# Side-chain edits in a minibinder against sigma-24

Target, bacterial RNA polymerase subunit sigma-24: MPISPSRKQNSPGEVLEQNLELLYRVANRLTGNATKAEDLVSETIEIAFRAWSSFDGKFPKSWLIKILRNQFFQQVRKAKTRNEAPLDDSNEPIEDNFWHAVDKKLEADLILEALDRVSEEYREAIILCDVEELDYAEVAMILEIPPATLRSRLFRGRKILRSKLVAIAAN

Starting design, a 67-residue minibinder: MRRRFRRFRFPRRSFRRLLELIRAYQALLEQLEEEGGEPLSPEDEERIRHEFLELFRELYRKERKRR

This is the structural model for those sequences.
Amino acid sequence: MPISPSRKQNSPGEVLEQNLELLYRVANRLTGNATKAEDLVSETIEIAFRAWSSFDGKFPKSWLIKILRNQFFQQVRKAKTRNEAPLDDSNEPIEDNFWHAVDKKLEADLILEALDRVSEEYREAIILCDVEELDYAEVAMILEIPPATLRSRLFRGRKILRSKLVAIAAN
Amino acid sequence: MRRRFRRFRFPRRSFRRLLELIRAYQALLEQLEEEGGEPLSPEDEERIRHEFLELFRELYRKERKRR
């Protein structure tokens, strides 16, 4: 019986099967809409199949998440004008206990609702680091930013998220 | 912290459909390797992948249009 060591990397099917649930979770949380999430995941699969030959085989989870986020932001750009001020990641204080301070009784649904109200770049950082709990180094690699920039972005994003949570609770 | 965000419900039918399509591709590759008695060449895998991509677009687009 032949052994298949001559292939250096997984097929696109194996990589996608191993990560499909993660892609769906991230897509749902980014878009806040099940139909849009399904579209985003299907587009990610199509691109992964088409681009497989140019993929170097390293870090396939990160590669798939990069495809998904690139498609998401392309859709965001088409849906609205991107004339917002640039992200201000400089000079941010070090965050030390944000989730510890969030009320333990708050349901995940309320936090995810507040997250839909956070701008997309901050939202994706929070989704990847706090919701999906990916390694900090892995997320910096996915976003193609320095770790210090990721830390600053997370700090500012979490501050904004807290204000949205307060607004929801202050009815 | 994973338990705080454990599961947002997502559409099970579309997840299952996409998973089934991906698994069908994998099963096709495995069947061809078994029948040939050796791993597919990179060229053969690339050809099969492109054929599957065309099929995926047709099948998936049809299902979405019917909704």

The binder's two helices lay against a helical target surface running from P12 to W52, while its N-terminal loop reached target W99, I111, V131 and E133. All structures and changes in binding described here were computed, and none was checked by experiment. Each candidate was made from the best design so far and compared with it.

## Candidate 1

E46->Q/F56->S came out behind in the prediction, with no reliable placement on the target. Binder E46 had only grazed target S53, but F56, in the second helix, had packed against target I45 and E46. Replacing that ring with a small polar group was the likelier cost.

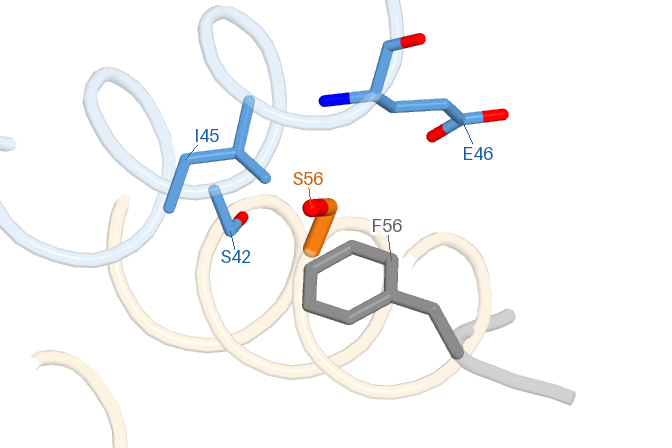
F56->S overlaid on the earlier pose near target S42, I45 and E46, with the old side chain gray, the new one orange and target residues blue. Dashes in these pictures mark polar contacts in a single prediction; the discussion ignores those that don't recur across predictions.

## Candidate 2

The prediction put F5->Y/Y25->Q behind and left its pose uncertain. Binder loop residue F5 had rested on target W99, I111 and V131, a nonpolar patch that might not accommodate a hydroxyl. In the first helix, Y25 had covered target P12, G13 and F49, which glutamine would probably do less well.

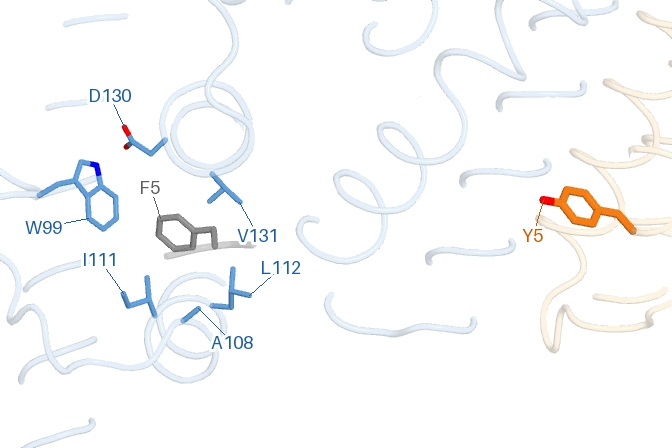
F5->Y overlaid on the earlier pose near target W99, I111 and V131.

## Candidate 3

R23->N/R67->D fell behind in the prediction, without a dependable pose. Binder R23 had formed a salt bridge with target E17, which the shorter, neutral asparagine could not reproduce. The binder's terminal R67 had no stable contact, so the lost bridge seemed the more plausible cause.

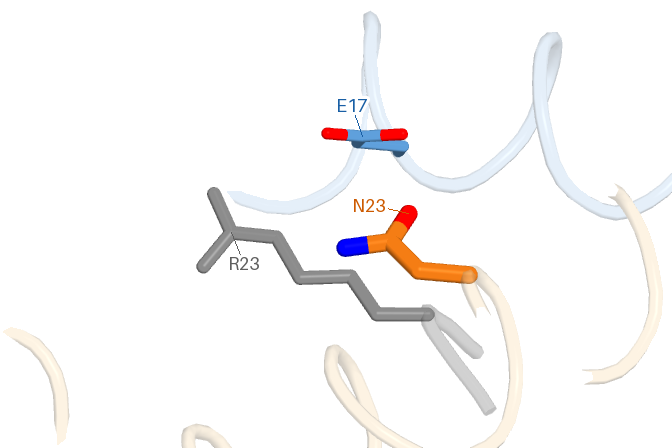
R23->N beside target E17.

## Candidate 4

L19->F/P39->L/L53->Y also came out behind in the prediction and could not be placed confidently. Binder L19 had packed against target E17 and L20, and binder L53 against target E46 and R50. Larger rings may have crowded these sites, although losing the proline between the helices could also have altered the fold.

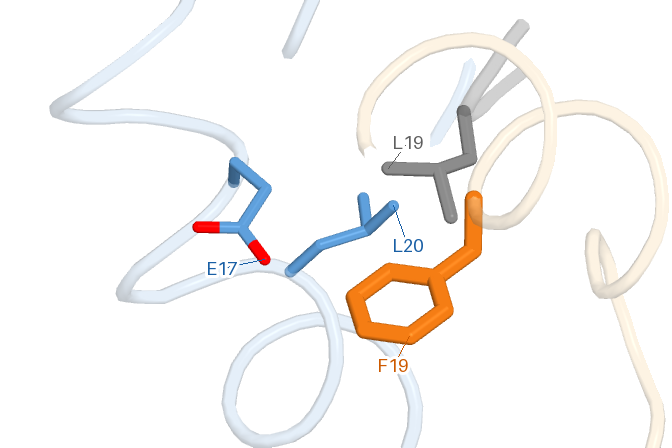
L19->F near target E17 and L20.

## Candidate 5

M1->L/L29->M came out level in the prediction and was not kept. Binder M1 had brushed target W99 and E133, and binder L29 had brushed target S11. Neither replacement held a contact, and binder R49 lost its packing on target P12, apparently at little cost.

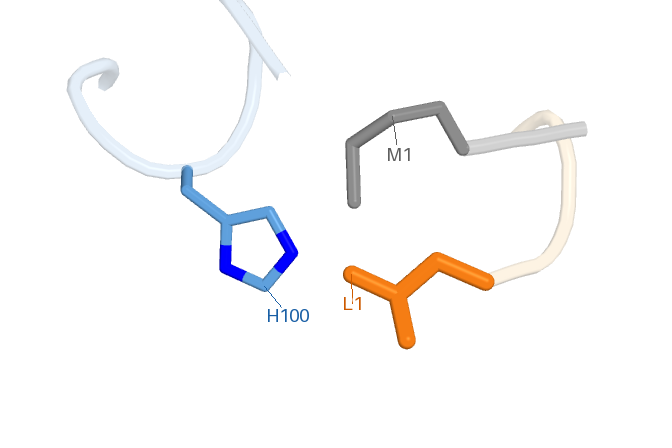
M1->L near target H100, with the old binder overlaid on the new pose.

## Candidate 6

F15->Y/H50->M came out ahead in the prediction and became the best design so far. In the binder's first helix, Y15 kept the packing on target L20, E21 and Y24, though a backbone hydrogen bond to Y24 disappeared. Binder M50 packed against target R50, where histidine had made no lasting contact. Methionine can lie along arginine's hydrocarbon stem, but either edit could have supplied the gain.

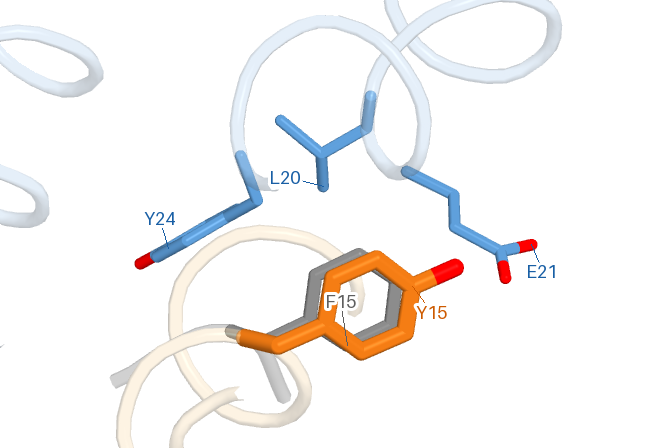
F15->Y against target L20, E21 and Y24.

## Candidate 7

With E46->R/R49->M/R64->M, the prediction fell far behind and gave no trustworthy pose. Binder R49 had packed against target P12, F49 and W52 and hydrogen-bonded to the F49 backbone, a polar role that methionine's side chain could not fill. Binder E46 and R64 had only skimmed target S53 and D39, respectively, leaving R49 the main suspect.

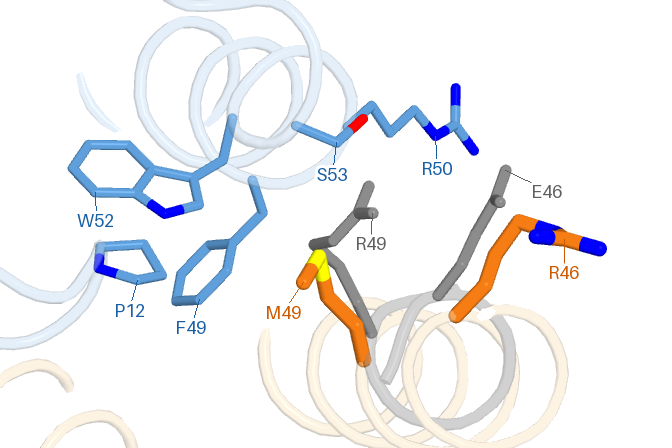
R49->M and E46->R near target P12, F49, W52 and S53.

## Candidate 8

F8->Q/R49->S finished behind in the prediction, its placement unresolved. Binder F8 had lain against target N28, R29 and L112, and glutamine offered less nonpolar surface. Serine at binder position 49 was probably too short to span target P12, F49 and W52. Either loss could have mattered.

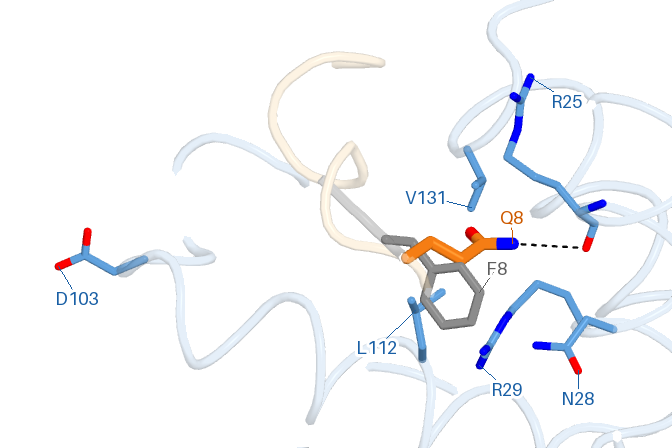
F8->Q near target N28, R29 and L112.

## Candidate 9

Q26->V/E45->A/R61->Q came out about even in the prediction and was set aside. Binder V26 gave up a hydrogen bond to target E17 but packed on E14 as well as G13. Binder Q61 replaced a salt bridge to target E46 with a hydrogen bond, and binder A45 lost marginal contacts with target P12 and W52. Elsewhere, binder F10 gained packing on target R25, while binder E30 approached the like-charged target E14. Gains and losses may have cancelled.

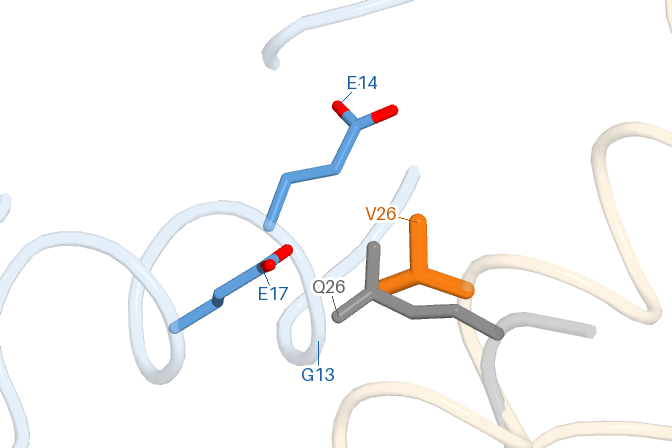
Q26->V beside target G13, E14 and E17.

## Candidate 10

L18->M/R64->M moved ahead in the prediction, and both edits were carried forward. Binder L18 had packed on target Y24 and I45; the longer, more flexible methionine also reached L20 and S42. Binder M64 lost arginine's faint contact with target D39, and binder R9 gained a backbone hydrogen bond to target N28. Fuller packing at position 18 was a plausible, though not isolated, explanation.

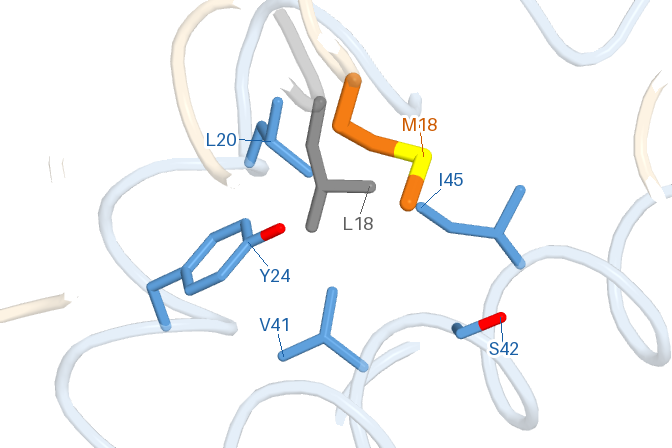
L18->M among target L20, Y24, S42 and I45.

## Candidate 11

M18->D/R23->M came out far behind in the prediction, and no convincing pose emerged. Aspartate would put a charge where binder M18 had met the largely nonpolar target L20, Y24 and I45. The second edit removed the binder's salt bridge to target E17, as in candidate 3. Both changes appeared chemically ill-suited.

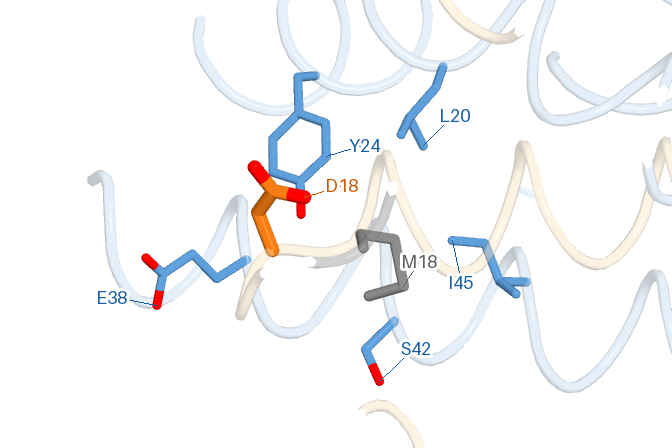
M18->D overlaid on the earlier pose near target L20, Y24 and I45.

## Candidate 12

The prediction left P11->G/I22->S far behind, with its position on the target in doubt. Binder I22 had packed against target G13, L16, E17 and L20, a surface serine was probably too small and polar to cover. Binder P11 had contacted target Y24 and E38, and glycine may also have loosened the loop.

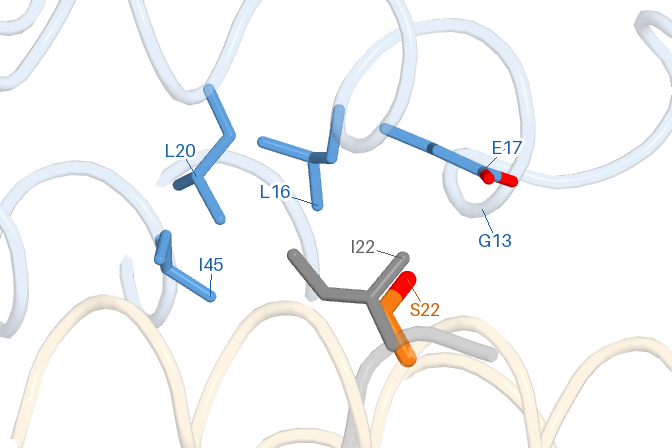
I22->S overlaid on the earlier pose near target G13, L16, E17 and L20.

## Candidate 13

R4->K/Y15->F came out behind in the prediction. Binder K4 hydrogen-bonded to the backbone of target V102 and L106, in a region arginine had touched only lightly. Restoring binder F15 preserved the packing on target L20, E21 and Y24. Elsewhere, binder Q26 gained a hydrogen bond to the target E14 backbone, and binder R61 lost its salt bridge to target E46. These mixed changes did not clearly explain the decline.

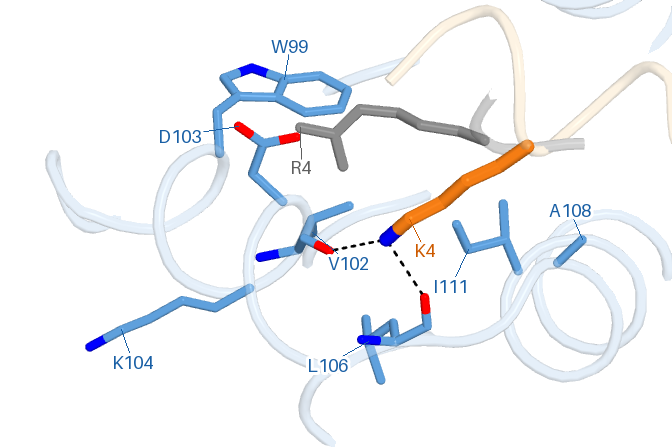
R4->K near target W99, V102 and L106.

## Candidate 14

Q26->A/E30->L/F52->M dropped far behind in the prediction and lacked a credible pose. Binder Q26 had packed on target G13 and hydrogen-bonded to E17, binder F52 had packed on target F49, and binder E30 had no steady partner. Candidate 9 had tolerated losing that hydrogen bond, so alanine's small size or the missing aromatic ring seemed a likelier cause.

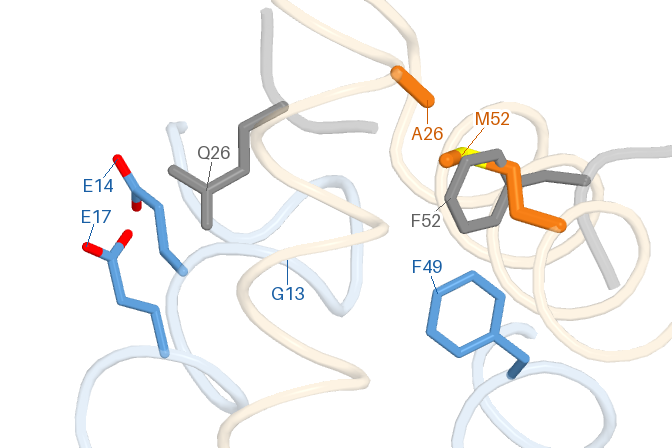
Q26->A and F52->M overlaid on the earlier pose near target G13, E17 and F49.

## Candidate 15

R2->S/R3->P/Q26->N came out far ahead in the prediction and became the best design so far. Binder N26 kept the hydrogen bond to target E17 and added bonds to the backbone of G13 and E14, suggesting that the shorter amide fitted this helix end more closely.

Binder S2 lost the salt bridge to target E133 but retained its other contacts there and gained a backbone-to-backbone hydrogen bond with target V131. Binder P3 only grazed E133 but may have stiffened the loop. Binder M1 moved from target W99 to R25 and E132, and binder R12 formed a salt bridge with target E21, while binder R9 and P11 lost contacts with target N28 and Y24, respectively. No single edit could be credited.

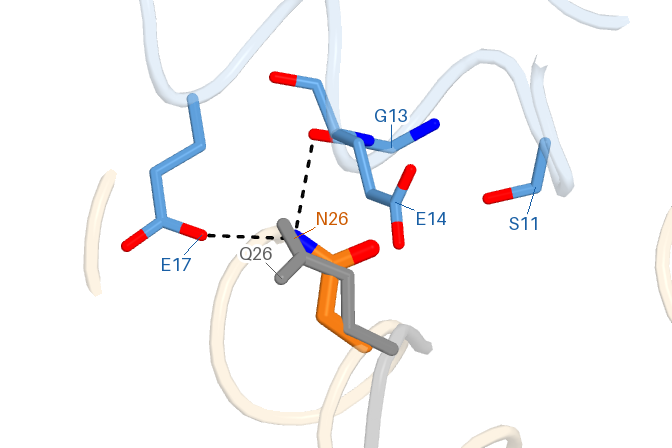
Q26->N beside target G13, E14 and E17.

## Candidate 16

M1->A/F10->W/I22->V ended behind in the prediction. Binder A1 lost methionine's packing on target R25 and E132, and the shorter binder V22 no longer reached target L20. Binder W10 shifted from target E21 and R25 toward A34, A37 and E38, hydrogen-bonding to E38. Binder R12 also switched its salt bridge from target E21 to E38. The new contacts apparently did not offset the lost ones.

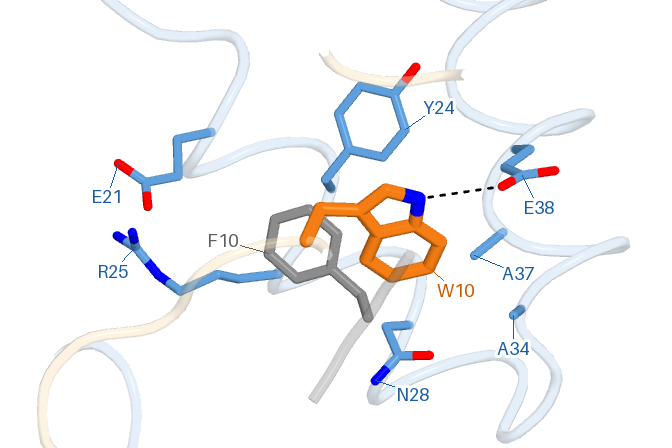
F10->W among target E21, Y24, R25 and E38.

## Final design

Candidate 15 was the best overall, combining R2->S/R3->P/F15->Y/L18->M/Q26->N/H50->M/R64->M. It came out far ahead of the starting design in the prediction, with a confidently modelled interface.

Final sequence: MSPRFRRFRFPRRSYRRMLELIRAYNALLEQLEEEGGEPLSPEDEERIRMEFLELFRELYRKEMKRR

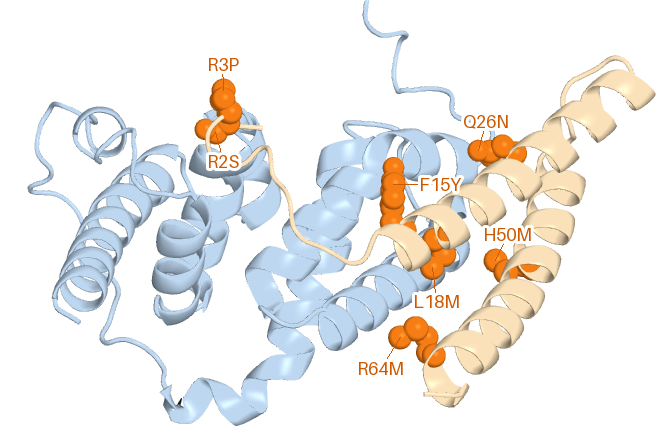
The final complex, with the target pale blue, the binder pale orange and side chains that differ from the start as orange spheres.

## What the predictions favored at this target

Edits were always tested in groups, so these preferences remain inferences. Along the binder's first helix, the predictions favored substantial nonpolar side chains facing target L16, L20 and I45: methionine at 18, leucine at 19 and isoleucine at 22, flanked by tyrosines at 15 and 25. Around target G13, E14 and E17, they favored asparagine at binder position 26 and a salt-bridging arginine at 23.

In the second helix, the preferred pattern was R49 against target P12, F49 and W52, with binder F52 on target F49 and binder F56 on target I45. In the loop, it was phenylalanine at 5, 8 and 10, covering the target's W99, I111 and V131 patch and its Y24 to R29 stretch, with binder S2 and P3 beside target E133.

The changes to avoid were those that accompanied predicted losses: charge at binder position 18, smaller side chains at 22, loss of arginine at 23 or 49, loss of the rings at 8, 25, 52 or 56, and extra bulk at 5, 10, 19 or 53.